# Designing a nanobody against an OmpA family protein

Our target is an OmpA family protein from a Nitrospinota bacterium.

Target sequence: MTVAGNNIIKQVFELLHQFNYDVKIEGHTDNAPIRTERFPSNWELSAARAAEVARELVEAGFPPTQLSIEGFAQYRPKVPNDSPQARATNRRIEIVYQRGSVRKHMVDVLRRNNR

Starting nanobody, numbered sequentially like the target: QVQLVESGGGLVQAGGSLRLSCAASGYTVAEYDNGWFRQAPGKEREGVAAMLQEYPVLLYADSVKGRFTISRDKGKNTVYLQMDSLKPEDTATYYCAALDSDKRPDEPDHWGQGTQVTVSS

A model of the two together, with the target as the first chain:
């Protein structure tokens, strides 16, 4: 899986650059069963896919201390799994970004004021 | 020449829904990363939702996750933002964008003119 050169993540980050953001990467599958040595279930598959995206973000310069991953297997479908197209839609990564915790804002204010 | 036209904005009560549309011409929506951004008066523009070109990698701001859904219809060459459970804090001008995911020197990002969404309490 590739995030096409990570350009959109970089552009979203640049537009939001005034805030200290935390990012959560959610992996999702369709309802097709999987059982392999590497991926005994869709739980492992979805978590591994989220981890791949996390590695790409770190390589693109995102702070690793502000990333987390979650795997949801097939249990959070975007649409019912009743066609090949619907299953393709459910096989996805969702990236949720939020303004950072208040823990960092006070430090930034003090640094500005000590100039 | 790439053109993006937003529609579907308006005045709505809190808890209501709107669907924004971004009709694209001069390109196929599947050839770009697509995003929705918003700007309230006196605030900086912020990213709301985005969809990558080739994989269904979706990005959402935490403030809208679970309430807003980005999608596209290749047949109509249109990107949508379904907005449910609207709050007064969602009041802003909403812009769609076509973002070039892999070409730096060739073409700038493309933006629509914006559509106003006003959520009354």
């Amino acid at each position: 899986m590739t995030v096409a050169g990570n350009n959109i993540i970089k552009q979203v980050f640049e537009l939001l650059h005034q805030f200290n953001y935390d990012v959560k990467i959610e992996g999702h599958t369709d309802n097709a069963p999987i059982r392999t040595e590497r991926f005994p279930s869709n739980w492992e598959l979805s978590a591994a896919r989220a981890a791949e995206v996390a590695r790409e973000l770190v390589e693109a310069g995102f702070p690793p201390t502000q990333l987390s991953i979650e795997g949801f297997a097939q249990y959070r479908p975007k649409v019912p799994n009743d066609s090949p197209q619907a299953r393709a839609t459910n096989r996805r990564i969702e990236i949720v970004y939020q303004r950072g915790s208040v823990r960092k804002h006070m430090v930034d204010v003090l640094r500005r004021n000590n100039r | 020449q790439v053109q993006l036209v937003e529609s579907g904005g308006g005045l709505v009560q809190a808890g209501g829904s709107l669907r924004l549309s971004c009709a694209a011409s001069g390109y196929t929506v599947a050839e770009y990363d697509n995003g929705w951004f918003r700007q309230a008066p006196g605030k900086e523009r912020e990213g709301v939702a985005a969809m990558l070109q080739e994989y269904p990698v979706l990005l959402y701001a935490d403030s809208v996750k679970g309430r807003f859904t980005i999608s596209r219809d290749k047949g109509k060459n249109t990107v949508y933002l379904q907005m449910d459970s609207l709050k007064p804090e969602d009041t802003a001008t909403y812009y769609c964008a076509a973002l070039d995911s892999d070409k730096r020197p060739d073409e700038p990002d493309h933006w629509g003119q914006g559509t106003q969404v006003t959520v009354s309490s």

Every structure and binding outcome here is a computer prediction, not a measurement.

## Step 1: V57I/D109Y

We begin with two nanobody changes. V57, in CDR2, rests against I93 on a target strand, while D109, in CDR3, hydrogen-bonds to Q11 on a target helix.

The binder bearing V57I/D109Y is predicted to stick better than the starting design. It becomes our template, the best design so far.

I57 reaches the target's I95 as well as I93, and Y109 has no lasting contact. The pose shifts, and binder E46 loses its salt bridge to target R99. The larger isoleucine may fill hydrophobic space, but we cannot credit either change alone.

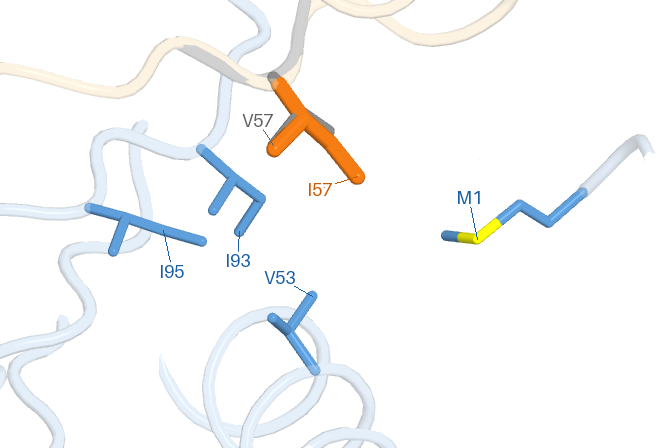
V57I near target M1, V53, I93 and I95, with the old side chain gray, the new one orange and target residues blue. Only one of the repeated predictions is pictured each time, with dashes for its possible hydrogen bonds; only those that persist from model to model count as bonds in the text.

## Step 2: L52F/I57Q

Both positions lie in CDR2, where L52 touches the target's helical I8 and I57 touches its I93 and I95.

In simulations, L52F/I57Q is predicted to bind far less favorably than the template, which we keep. No reliable pose emerges. Glutamine may be too polar for the isoleucine patch, or phenylalanine too bulky beside the helix.

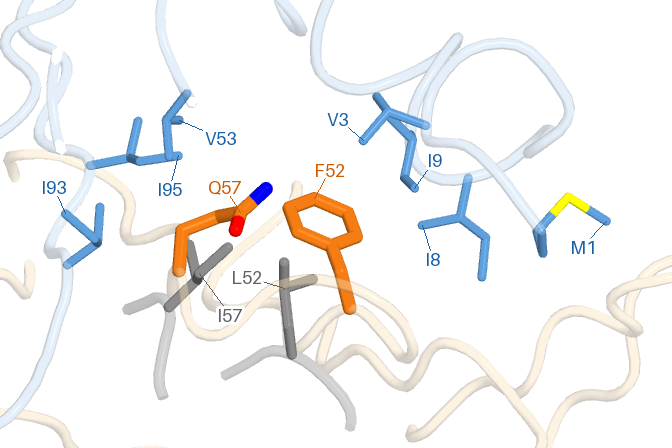
L52F/I57Q with target I8, I93 and I95.

## Step 3: E107S

E107, in CDR3, makes no consistent contact with the target.

Next to the template, the E107S variant is predicted to bind better, so we carry it forward. Serine makes no lasting contact either, though binder Y55 now meets target I93. Removing a negative charge might affect the loop indirectly, but the contacts offer no clear explanation.

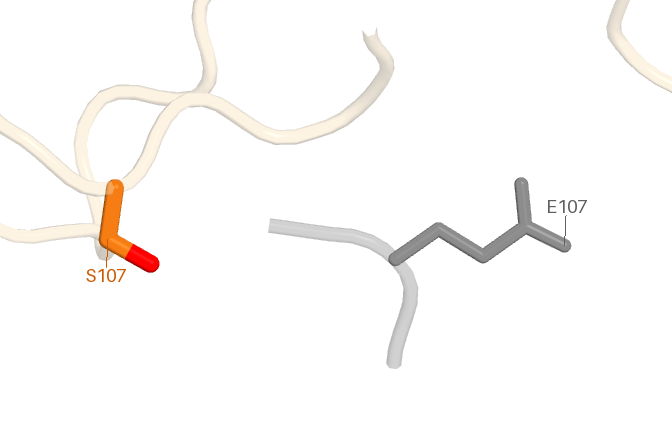
E107S, with the old binder overlaid on the new pose and no target residue near enough to draw.

## Step 4: Y55E/K103G

Y55, in CDR2, lies against the target's R92 and I93. K103, in CDR3, has no regular partner.

All told, Y55E/K103G is expected to bind about as well as the template, which stays. E55 sits against target M1, and G103 grazes N7 and Q11. Apparently neither original side chain is essential, although opposing effects could cancel.

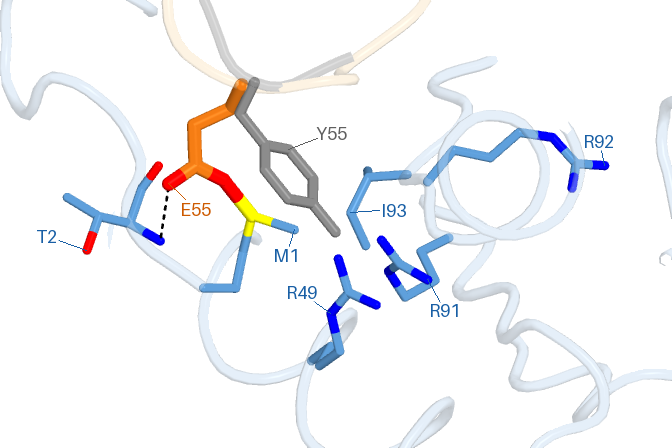
Y55E near target M1, R92 and I93.

## Step 5: E54N

Here we replace CDR2's E54, which touches the target's I8, with a shorter, neutral amide.

Computed for E54N: essentially unaltered binding, and the template stands. N54 meets target M1 in a shifted pose. Binder P56 gains target R91, while Y55 loses I93 and L59 loses Y97. The charge at 54 seems dispensable.

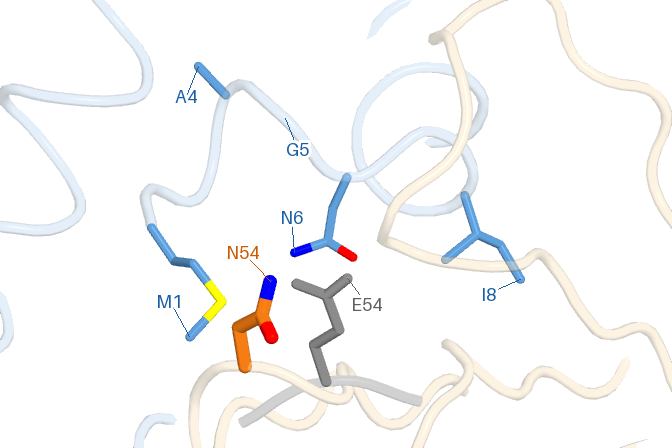
E54N with target M1, A4 and I8.

## Step 6: L59Y/S101P

L59, in CDR2, sits between the target's helix and strand, touching V12, I95 and Y97. S101, in CDR3, touches target Q11.

The binder bearing L59Y/S101P is predicted to stick far worse than the template, and we discard it. It has no trustworthy pose. Tyrosine could crowd a hydrophobic site, or proline could distort CDR3; this pair cannot tell us which.

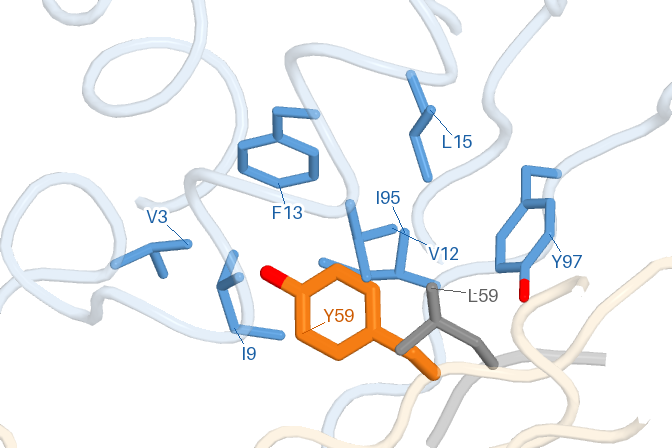
L59Y among target V12, L15, I95 and Y97.

## Step 7: L52P/S101Y

Both of these binder residues face the target helix, L52 at I8 and S101 at Q11.

In simulations, L52P/S101Y is predicted to bind less favorably, so the template remains. P52 only brushes I8 and Q11, while Y101 leans on target K10. The binder moves, separating its Y55 from target I93 and its L59 from Y97. Proline may cost hydrophobic contact and strain CDR2, though the tyrosine could also be responsible.

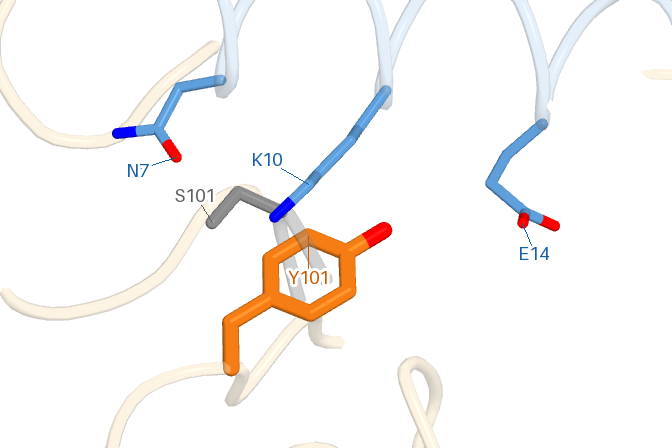
S101Y near target N7, K10 and E14, with the old binder overlaid on the new pose.

## Step 8: I57D

Now we change only the binder's I57, which rests on the target's I93 and I95.

Next to the template, I57D is predicted to bind far worse, and isoleucine stays. The complex cannot be placed with confidence. Aspartate would probably give up its surrounding water to face nonpolar side chains that offer nothing in return.

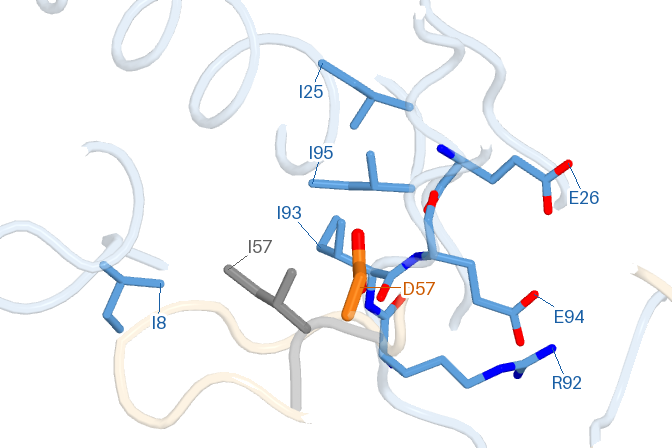
I57D near target I8, I93 and I95, with the variant overlaid on the earlier design's pose.

## Step 9: Y55M/L99I

Binder Y55 contacts the target's R92 and I93, and L99, in CDR3, contacts L15 on the target helix.

All told, Y55M/L99I is expected to bind more weakly than the template, so neither change is kept. The pose shifts, M55 meets target M1, and I99 has no stable partner. Isoleucine branches closer to the backbone and may reach the helix less easily, but the changes are not tested separately.

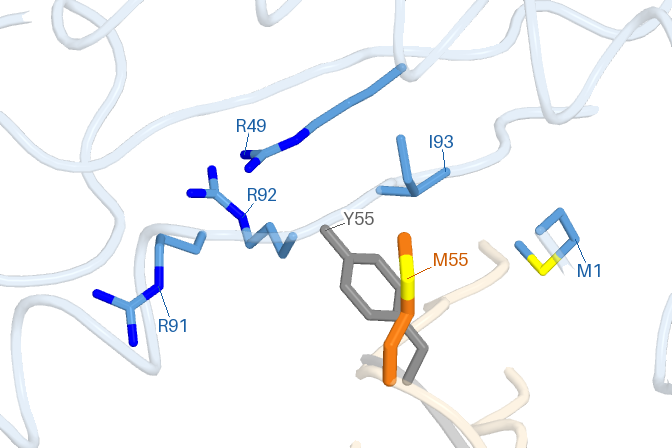
Y55M with target M1, R92 and I93.

## Step 10: D33E/L59Y

D33, in CDR1, lies against target Q11, while binder L59 touches V12, I95 and Y97.

Computed for D33E/L59Y: much weaker binding, leaving the template in place. Again there is no dependable pose. Tyrosine at 59 is the common factor with step 6, although the longer acid at 33 may contribute.

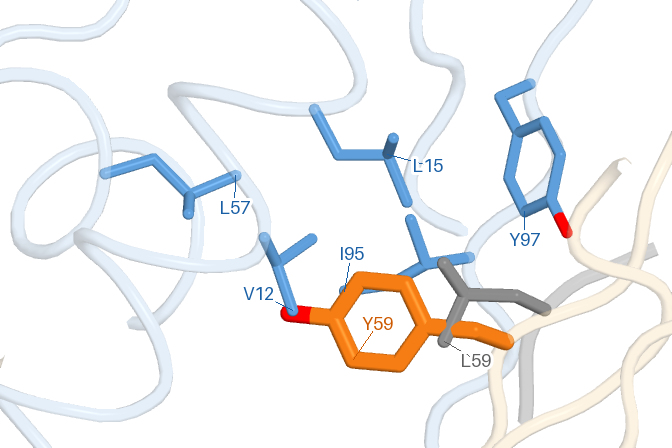
L59Y beside target V12, L15, I95 and Y97.

## Step 11: I57L/L59Y

These CDR2 neighbors share the target's I95. I57 also touches I93, and L59 also touches V12 and Y97.

The binder bearing I57L/L59Y is predicted to stick far worse than the template and is dropped. No convincing pose appears. With the same result beside three different partners, L59Y is the likely cause, so we learn little about leucine at 57.

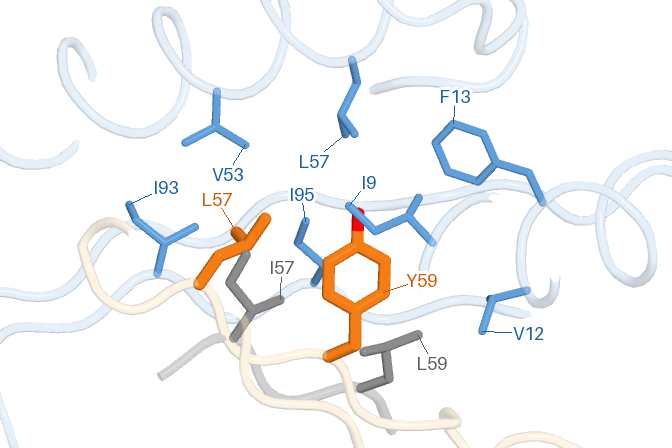
I57L/L59Y near target V12, I93 and I95.

## Step 12: S101H/K103R

Back in CDR3, S101 touches target Q11, and K103 has no persistent contact.

In simulations, S101H/K103R is expected to bind about as favorably as the template, which we retain. Both new side chains merely skim Q11. These positions probably lie at the rim, where larger polar groups can stay in water.

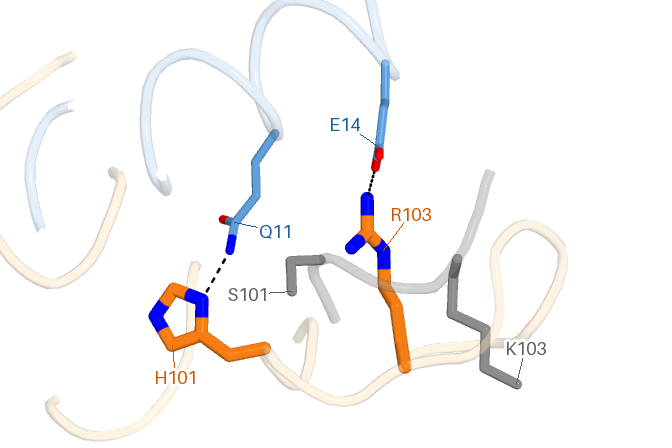
S101H/K103R near target Q11 and E14, with the old binder overlaid on the new pose.

## Step 13: P105L

P105, also in CDR3, just grazes the target's E14.

Next to the template, P105L is predicted to bind about equally well, and it is not adopted. Leucine finds no steady partner, and binder L59 loses target V12. Added hydrophobic surface presumably offers little without something to rest against.

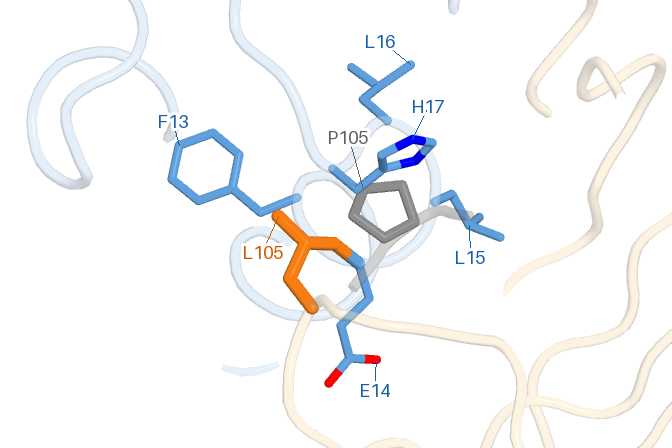
P105L near target E14, L15 and H17, with the old binder overlaid on the new pose.

## Step 14: L59Q

This time the binder's L59, in contact with target V12, I95 and Y97, changes alone.

All told, L59Q is expected to bind far more weakly, so the template keeps leucine. There is no reliable pose to inspect. Glutamine is close to leucine in size, which suggests that this site resists a polar group.

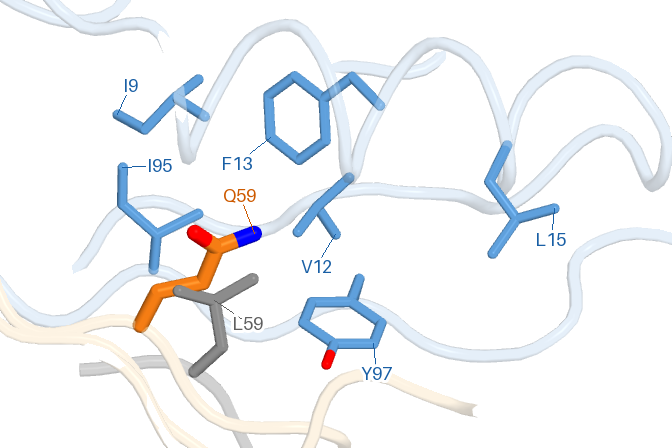
L59Q among target V12, L15, I95 and Y97.

## Step 15: D33A

We return to CDR1 and trim D33, which touches target Q11, to a methyl side chain.

Computed for D33A: tighter binding, making this the new template. Alanine still touches Q11, while binder L59 gains target L15 and binder L99 gains target E14. Removing a charged group may let the helix settle more snugly against the nanobody.

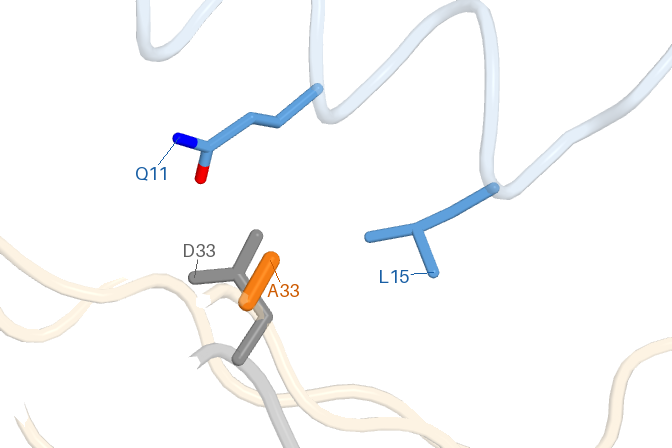
D33A with target Q11 and L15.

## Step 16: L59N

In this template, binder L59 nestles among the target's V12, L15, L16 and I95.

The binder bearing L59N is predicted to stick far worse, and we leave the template as it is. Its pose is unresolved. Like glutamine, asparagine would put an amide among nonpolar side chains, probably with its hydrogen bonds unsatisfied.

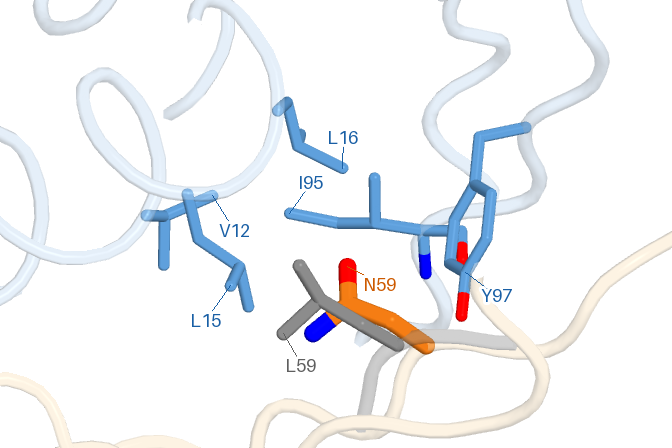
L59N among target V12, L15, L16 and I95.

## Step 17: Y55F

Binder Y55 now lies against the target's M1 and I8, and this change removes its hydroxyl.

In simulations, Y55F is predicted to bind about as favorably as the template, so tyrosine stays. F55 meets target I93, and binder Q53 gains a backbone hydrogen bond with target Q11. The hydroxyl appears unnecessary.

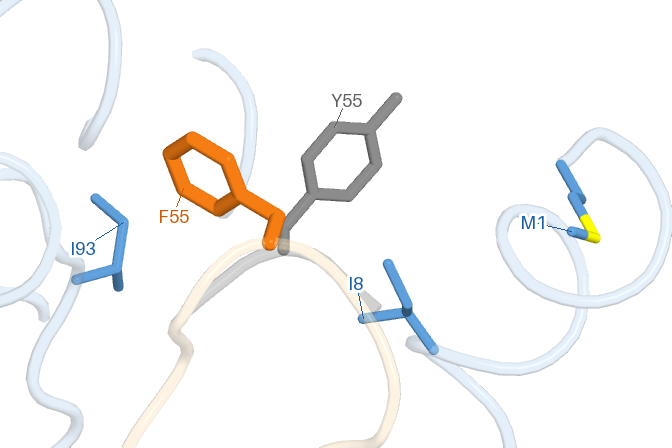
Y55F with target M1, I8 and I93.

## What this target wants from a binder

The best design is the template from step 15, carrying D33A/V57I/E107S/D109Y. It is predicted to bind far better than the start, with moderate confidence in its interface.

Final sequence: QVQLVESGGGLVQAGGSLRLSCAASGYTVAEYANGWFRQAPGKEREGVAAMLQEYPILLYADSVKGRFTISRDKGKNTVYLQMDSLKPEDTATYYCAALDSDKRPDSPYHWGQGTQVTVSS

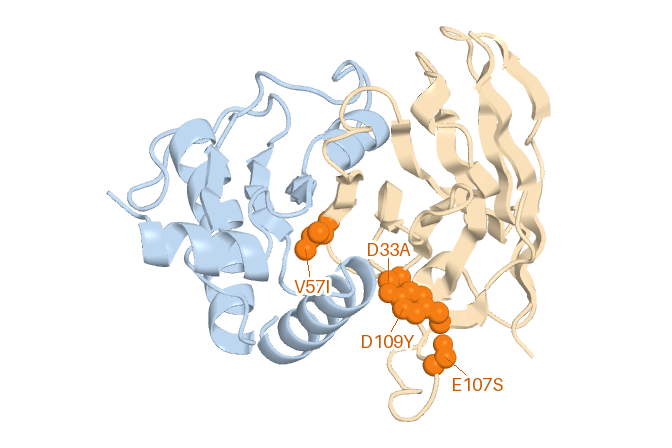
The final complex, with the target pale blue, the binder pale orange and side chains that differ from the start as orange spheres.

The predictions favor a binder that pairs with the target's strand while covering the neighboring helix. Binder P56, L58, Y60 and D62 make backbone hydrogen bonds along target I93, I95 and Y97. Salt bridges flank this pairing, from binder K65 to target E26 and E94, and from binder E44 to target R99.

The clearest preference is for medium-sized aliphatic side chains between helix and strand. Binder I57 meets target I8, I93 and I95, and binder L59 meets V12, L15, L16 and I95. Aspartate at 57 and either amide at 59 each sharply weaken predicted binding, and every variant with tyrosine at 59 does likewise.

Along the helix, the models favor small, uncharged alanine at 33, facing target Q11. Leucines at 52 and 99 are worth keeping, though the evidence comes from paired changes. Binder Y109 ends up against target E14 and L15, but its own contribution is never isolated. Serine is favored over glutamate at 107, for unclear reasons, while positions 54, 55, 101, 103 and 105 tolerate some variation without a predicted gain.

Above all, the predictions favor preserving the strand pairing and keeping charged or polar side chains out of positions 57 and 59.